Target, an anti-sigma factor from Myxococcota (possibly a single domain of it): MKTIRHSLLAAALFALVGCGGSSYHLLGRGQAAGTDAQLQVASVAGDNRRVDLDVQHLPPPNRLGAGFETYHVWIAPAGGTPVLAGRLHYDADDRRGRLTTITPHDNFRIMVTPEPRGSSYPTGQVVLEHYVGG

Starting nanobody: EVQLVESGGGLVQPGGSLRLSCAASGYTVEDYVTGWYRQAPGKGREFVAAIYPAGATLYADSVKGRFTISRDNSKNTVYLQMNSLRAEDTAVYYCAAAVHERGPKFYWGQGTQVTVSS

In silico complex, binder last:
Amino acid sequence: MKTIRHSLLAAALFALVGCGGSSYHLLGRGQAAGTDAQLQVASVAGDNRRVDLDVQHLPPPNRLGAGFETYHVWIAPAGGTPVLAGRLHYDADDRRGRLTTITPHDNFRIMVTPEPRGSSYPTGQVVLEHYVGG
Amino acid sequence: EVQLVESGGGLVQPGGSLRLSCAASGYTVEDYVTGWYRQAPGKGREFVAAIYPAGATLYADSVKGRFTISRDNSKNTVYLQMNSLRAEDTAVYYCAAAVHERGPKFYWGQGTQVTVSS
């Protein structure tokens, strides 16, 4: 049913439309060691999930390699090919990146990589990764 | 403020075609996922199609091969081309987007009616 029970035990009675969501804390790796991310996954209509990613202490992409301009967020179903779910909207002053996106999958891998802006497949090293499972 | 305005619905015969439009404001359709959902009488809303920032598309199995989602970034508009329409496609069609504006939110348009009937 739920991957991780939030400590919103009382809020479970308030989830009149769809039960709960899941929240995860992700730690950066590699060149993004020190990065923290909050991942929230909430049910929306049509058996879809809204996926919300809020990343803090994230270095500018060009610090991870020449030619990297943005962070791409990828979602892949189990055994499937990653799809570009969106680009982090990065604020260099705060070193914070955010994205809200949708997936129809209840089991999926989410990844973040630094990329050239036009990249349609992952080329940079994975700096954040999490499996969401049902 | 995010707003989504659908148009293009109507009455059409089985086997016919319609093109729906979703004019978006308050976000850039190139930067976020925009999708189409539909609600038939007495049913919940179901996913129809979505278009992602790099142009990747996703379709419900029930519409695959018949419907095509696309967008025009210069008009900030997303389209749903519906071909080979069937009676079971009769529904209110909603444009929707997942956008971060003062927090993560899921936005709905007002809907446009599509009726497939002889």
């Amino acid at each position: 049913m739920k991957t991780i029970r939030h400590s919103l035990l009382a809020a479970a009675l308030f989830a009149l439309v769809g039960c709960g969501g899941s929240s995860y804390h992700l730690l950066g790796r590699g060149q993004a060691a020190g990065t923290d991310a909050q991942l929230q996954v909430a049910s929306v209509a049509g058996d879809n999930r809204r996926v919300d990613l809020d990343v803090q202490h994230l270095p500018p992409p060009n610090r991870l390699g020449a030619g990297f301009e943005t962070y791409h967020v990828w979602i892949a179903p189990a055994g499937g090919t990653p799809v570009l779910a969106g680009r982090l909207h990065y604020d260099a002053d705060d070193r914070r990146g955010r994205l809200t996106t949708i997936t129809p999958h209840d089991n999926f891998r989410i990844m973040v990589t630094p990329e050239p802006r036009g990249s349609s497949y992952p080329t940079g090293q994975v700096v954040l990764e999490h499996y969401v499972g049902g | 403020e995010v707003q989504l305005v659908e148009s293009g619905g109507g009455l059409v015969q089985p086997g016919g075609s319609l093109r729906l439009s979703c004019a978006a404001s308050g976000y850039t359709v190139e930067d976020y996922v925009t999708g189409w959902y539909r609600q038939a009488p007495g049913k919940g809303r179901e996913f129809v199609a979505a278009i992602y920032p790099a142009g990747a598309t996703l379709y419900a199995d029930s519409v695959k091969g018949r419907f095509t989602i696309s967008r025009d970034n210069s008009k900030n508009t997303v389209y749903l081309q519906m071909n080979s329409l069937r009676a079971e496609d009769t529904a209110v069609y909603y444009c929707a987007a997942a956008v971060h504006e003062r927090g993560p939110k899921f936005y709905w348009g007002q809907g446009t009616q599509v009726t497939v009937s002889s």

The site lay mostly on the target's strands, covering V44 to D52, V83 to H89 and R98 to P104, with G46 and P104 in loops. The nanobody met it with all three CDRs and some framework. Numbering runs sequentially along each chain rather than by an antibody scheme. Every structure and binding change here was computed, and none was measured.

The first mutant carried Y52L and L58A, and what it did to predicted binding was reduce it sharply. Binder Y52 had rested on target A85 and hydrogen-bonded to the target's I102 backbone, while binder L58 had covered target P104. Leucine cannot make that side-chain bond and alanine has little reach, but the mutant could not be placed reliably, and the blame could not be divided. The start remained the current lead.

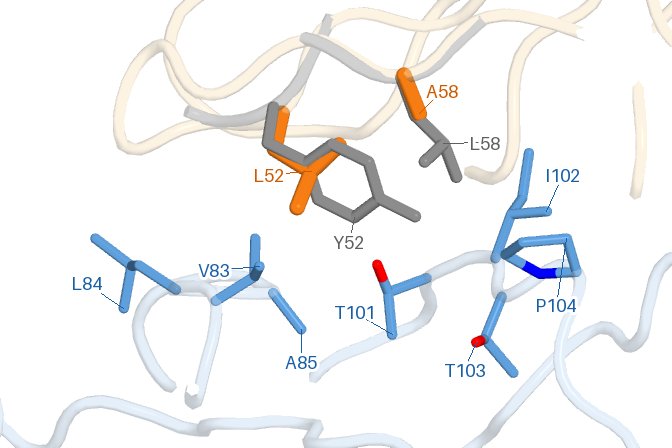
Y52L and L58A laid onto the earlier pose near target A85, I102 and P104, with old side chains gray, new ones orange and target residues blue. The close-ups each come from a single predicted structure, whose polar contacts are dashed; the discussion ignores those that don't recur across predictions.

Upon D31H and P53D, the complex was predicted to form more readily. Binder P53 had sat against target A85 and G86; the aspartate kept the G86 contact and added a hydrogen bond to the target's R87 backbone, something a proline ring cannot offer. Binder position 31 went from touching target H89 to making a backbone hydrogen bond with it. Both replacements were carried forward.

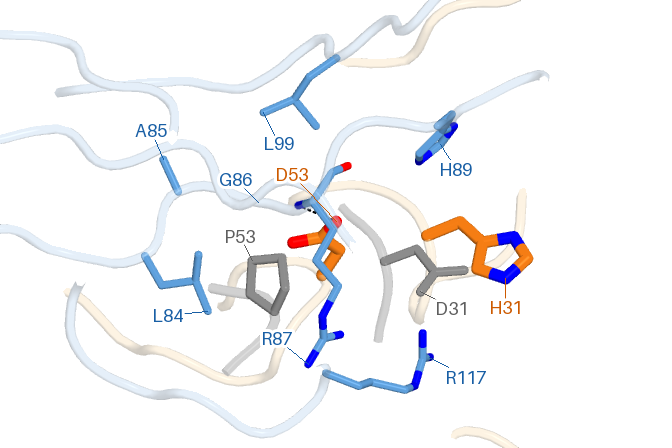
P53D and D31H beside target G86, R87 and H89.

With the reversion D53P, affinity was estimated to be far below that of the current lead. The side chain that bonded to the target's R87 backbone was gone, and no dependable pose emerged. This isolated the aspartate as important, at least alongside binder H31.

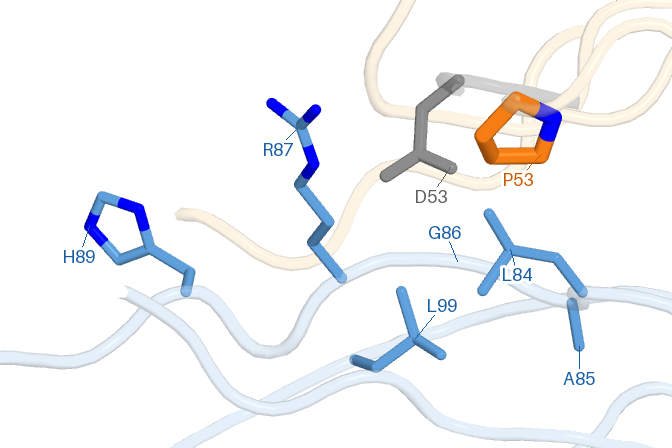
D53P near target A85, G86 and R87.

What D53P plus H100N did, basically, was cut predicted binding severely. It removed both the aspartate and the binder histidine that had leaned on target R98, and the pose was uncertain. Since D53P alone had done similar damage, this said little about H100N.

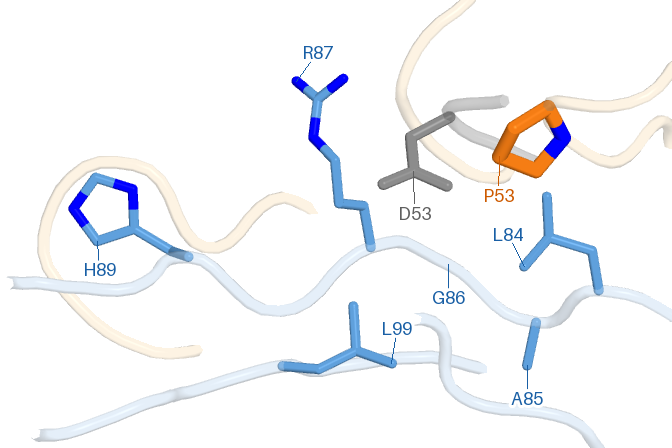
D53P in the double mutant, with target G86, R87 and H89.

Swapped into the current lead, V33L and P104A badly impaired modelled binding. Binder V33 had fitted against target T101 and I102, and binder P104 against target R50, D52 and T100. Leucine may have been too bulky, or alanine may have loosened CDR3, but there was no trustworthy structure to check either idea.

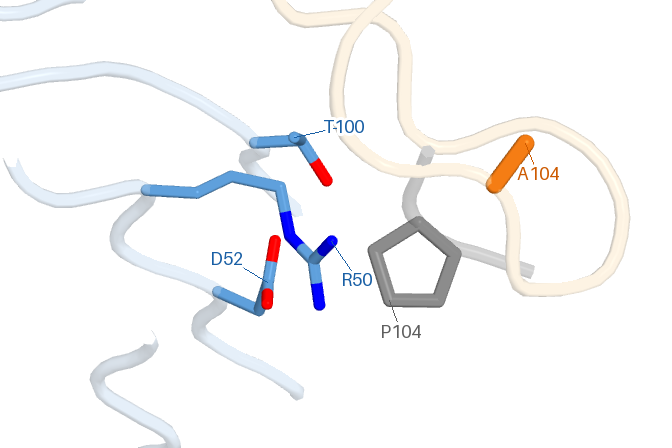
Binder P104A laid onto the earlier pose, by target R50, D52 and T100.

The effect of D53P with F106E was a large drop in predicted binding. On top of the reversion, it put a charge where binder F106 had lain against target V44 and I102. That looked like a poor match for a nonpolar patch, though the mutant could not be placed and D53P alone could account for the result.

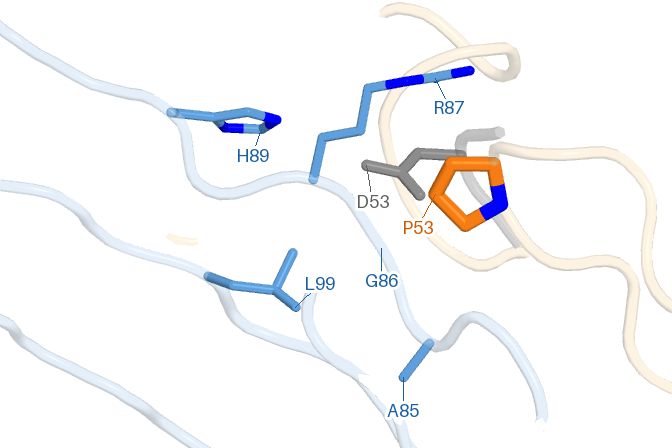
D53P with target A85, G86, R87 and L99.

With D53E and F106Y, the modelled complex formed much less readily. Binder E53 gave up target G86 but kept the R87 backbone bond and added a salt bridge to that arginine. Binder Y106 retained target V44 and I102, reached R50 and hydrogen-bonded to N48, and binder H100 gained contacts too. The richer interface did not explain the loss.

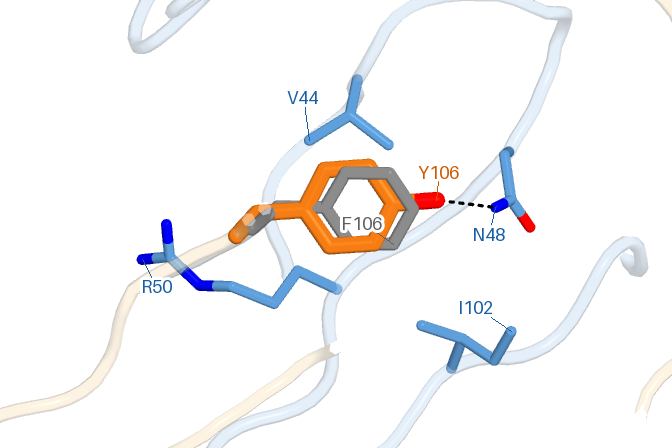
F106Y among target V44, N48, R50 and I102, with the old binder laid onto the new pose.

For F106Y alone, estimated affinity was lower than the current lead's. The ring still met target V44 and I102, so perhaps the hydroxyl was costly to accommodate beside them. The drop was smaller than in the previous mutant, suggesting that D53E had added a penalty there.

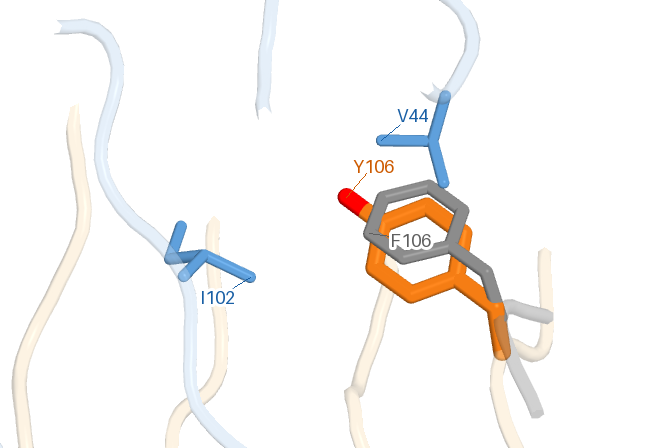
F106Y against target V44 and I102.

What H31D and H100N did together was boost predicted binding. Back as aspartate, binder position 31 kept its backbone hydrogen bond with target H89. Binder position 100 traded contact with target R98 for a hydrogen bond to target T100, a reasonable job for a small amide. Hydrogen bonds from binder Y32 to target H89 and from binder R45 to target G46 dropped out. Neither replacement could be credited alone, and the pair went into the current lead.

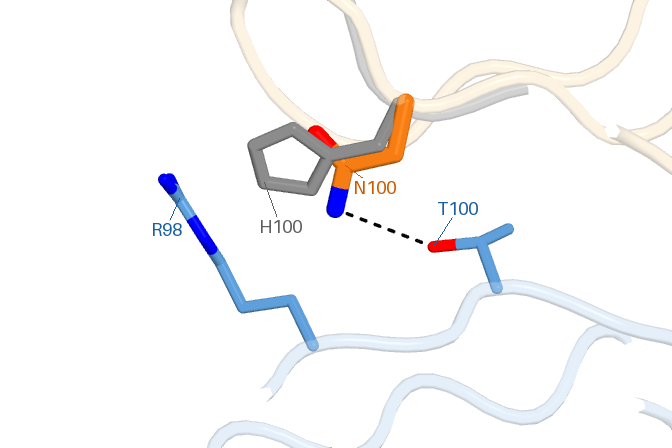
Binder H100N near target R98 and T100.

Introduced into that lead, A54G greatly weakened computed binding. The binder's alanine methyl had rested on target L84, which glycine hardly reached. Binder A56 also lost target L84, and binder Y52 lost target V83. Hydrogen bonds returned elsewhere without compensating, so this small hydrophobic contact, or the stiffer backbone of alanine, probably helped seat CDR2.

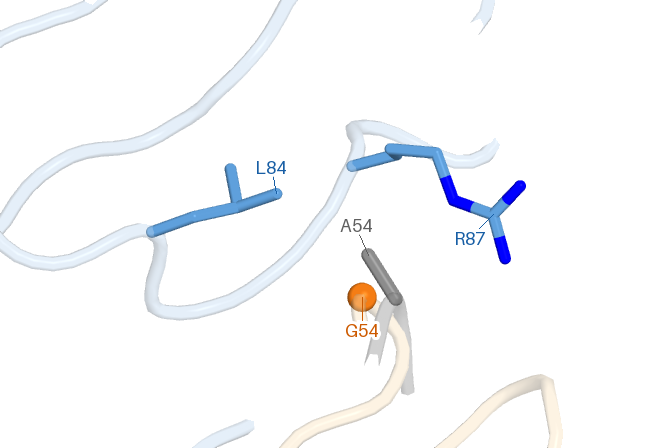
A54G beside target L84 and R87.

What binder P104Y did to predicted binding was lower it. The proline had nestled against target R50, D52 and T100, whereas tyrosine found no lasting partner, and the bond from binder N100 to target T100 disappeared. Proline likely supplied both a compact surface and a useful loop shape.

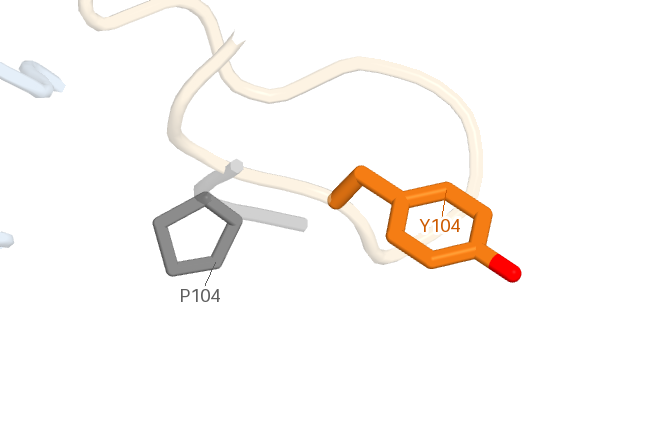
Binder P104Y, with the old binder laid onto the new pose and no target residue close enough to draw.

Upon A54V and L58G, the complex was expected to form less readily. Binder V54 still touched target L84, but glycine at 58 gave up the leucine's contact with target P104. That lost cover was the obvious suspect, although the bulkier valine could also have disturbed CDR2, where Y52 and A56 each lost a contact.

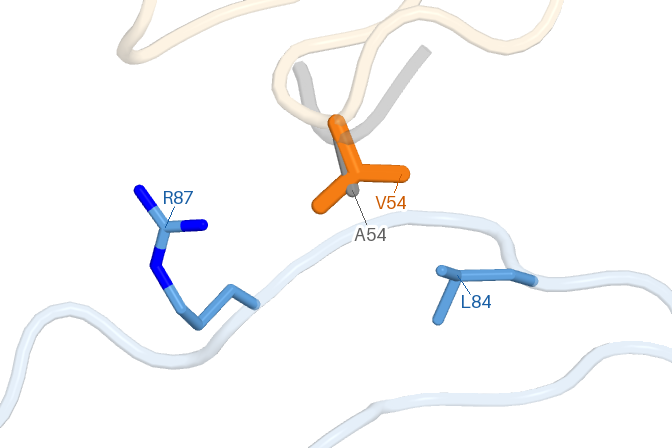
A54V next to target L84 and R87.

The mutant with A56E and L58D had an estimated affinity far below the current lead's. Binder A56 had touched target L84, and binder L58 target P104. No reliable pose came out, but placing carboxylates against these nonpolar residues would plausibly cost hydration with little in return.

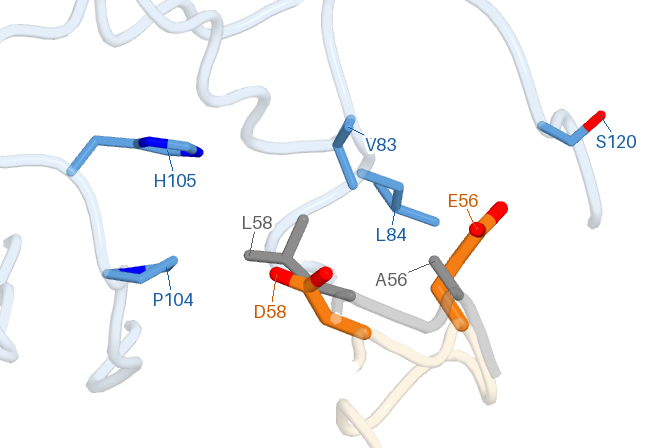
A56E and L58D near target V83, L84 and P104.

What Y32V and Y52Q did was reduce predicted binding heavily. Binder V32 lost the tyrosine's contact with target H89. Binder Q52 hydrogen-bonded to target T101, in place of a tyrosine that had spanned target V83, A85 and I102 and bonded to the I102 backbone. The pose shifted, and binder D53 and A54 lost their contacts with target G86 and L84, suggesting that one or both tyrosines helped hold the register.

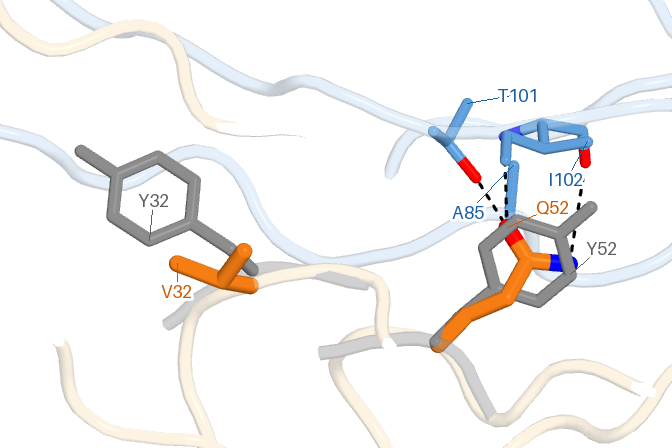
Y52Q and Y32V with target A85, T101 and I102, the old binder laid onto the new pose.

Swapped into the current lead, L58F improved predicted binding. Leucine had reached only target P104, while phenylalanine covered target I102 as well. The hydrogen bonds from binder Y32 and R45 returned, though a few contacts went, including binder Y52 with target I102. The broader ring probably suited this hydrophobic surface better, and it was kept.

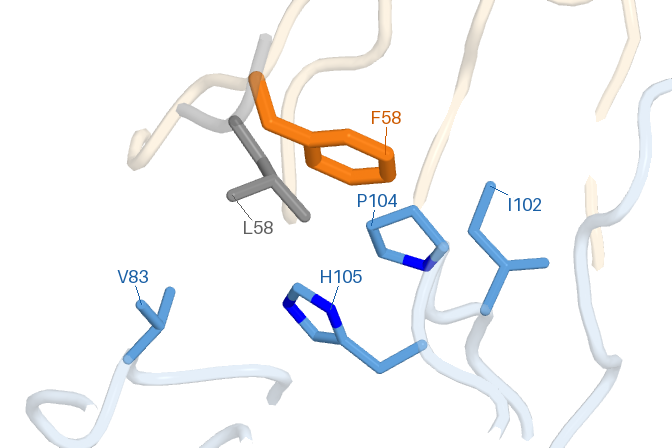
L58F by target V83, I102 and P104.

The effect of D53W and F106E on the new lead was a steep fall in computed binding. Tryptophan replaced the small binder residue that bonded to the target's R87 backbone, and glutamate replaced the ring on target V44. Either could have hurt, and the pose was too uncertain to say more.

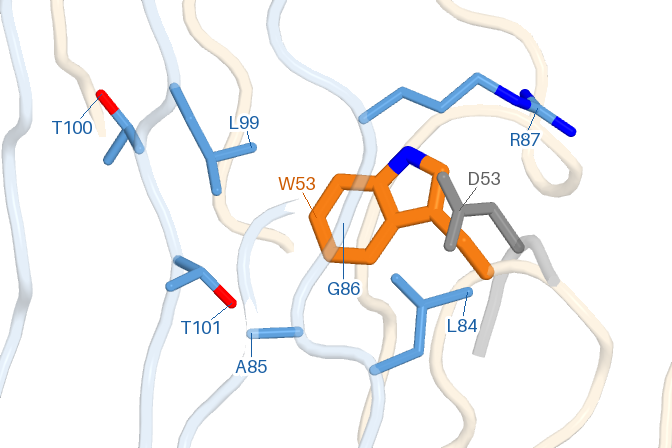
D53W near target A85, G86, R87 and L99.

With Y52F and P104I, the complex was predicted to form far less readily. Phenylalanine lacked the hydroxyl for bonding to the target's I102 backbone, and isoleucine replaced the binder proline lying on target D52 and T100. No convincing pose was found, and the two effects could not be separated.

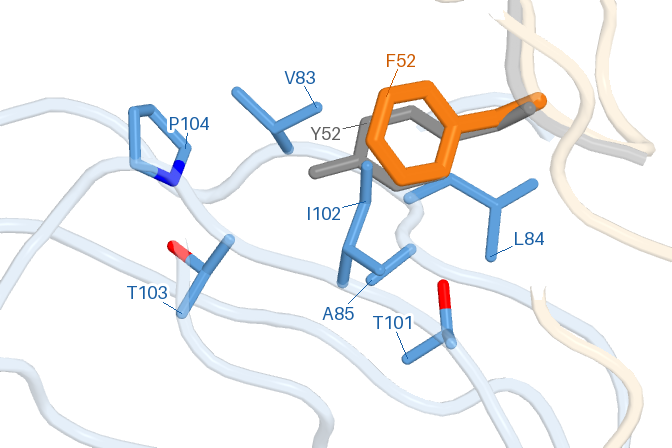
Y52F laid onto the earlier pose, with target V83, A85 and I102.

For E101R with P104V, estimated affinity was far lower than the current lead's. Binder E101 had made no stable target contact, whereas binder P104 had met target D52 and T100. The mutant could not be placed with confidence. Losing proline fitted the earlier pattern, but extra positive charge at an arginine-bearing site might also have contributed.

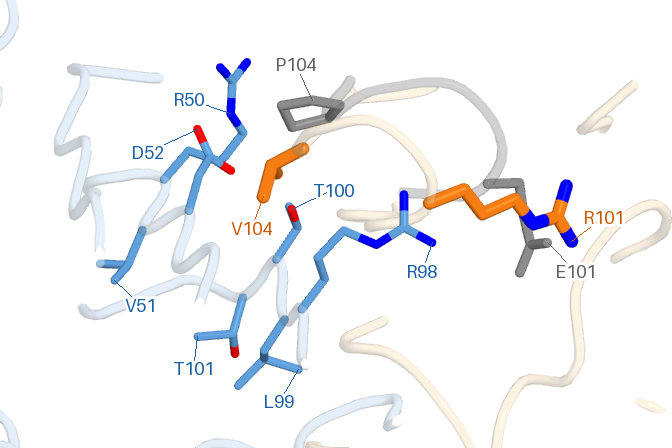
Binder P104V and E101R laid onto the earlier pose, near target R50, D52, R98 and T100.

The best design overall was the L58F mutant: EVQLVESGGGLVQPGGSLRLSCAASGYTVEDYVTGWYRQAPGKGREFVAAIYDAGATFYADSVKGRFTISRDNSKNTVYLQMNSLRAEDTAVYYCAAAVNERGPKFYWGQGTQVTVSS

It differed from the start by P53D, L58F and H100N, with position 31 back at aspartate. Its predicted binding was far better than the start's, and its interface was modelled with confidence.

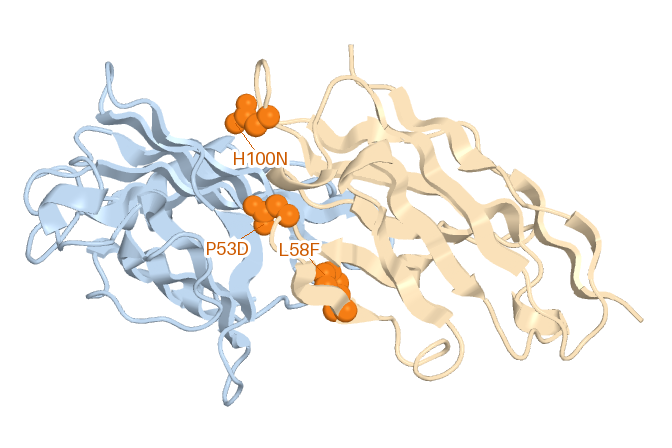
The whole final complex, target pale blue and binder pale orange, with side chains that differ from the start as orange spheres.

For this target, the predictions favored a closely fitted CDR2: tyrosine at binder 52 and aspartate at 53 bonding to the target backbone at I102 and R87, alanine at 54 against target L84, and phenylalanine at 58 over target I102 and P104. In CDR3 they favored proline at 104 against target D52 and T100, and phenylalanine at 106 on target V44. Asparagine at binder 100 was favored only as part of a pair, and its hydrogen bond was absent from the final model. Binder D31 and Y32 held target H89, binder V33 met target T101 and I102, and framework Y37, R45, F47 and W108 lined target A45 to N48.

The predictions disfavored glycine at binder 54, a return to proline at 53, and tyrosine at 104 or 106. On the weaker evidence of paired replacements, they also argued against acids facing the hydrophobic patches, a smaller residue at 58, a larger one at 53, and replacing Y52.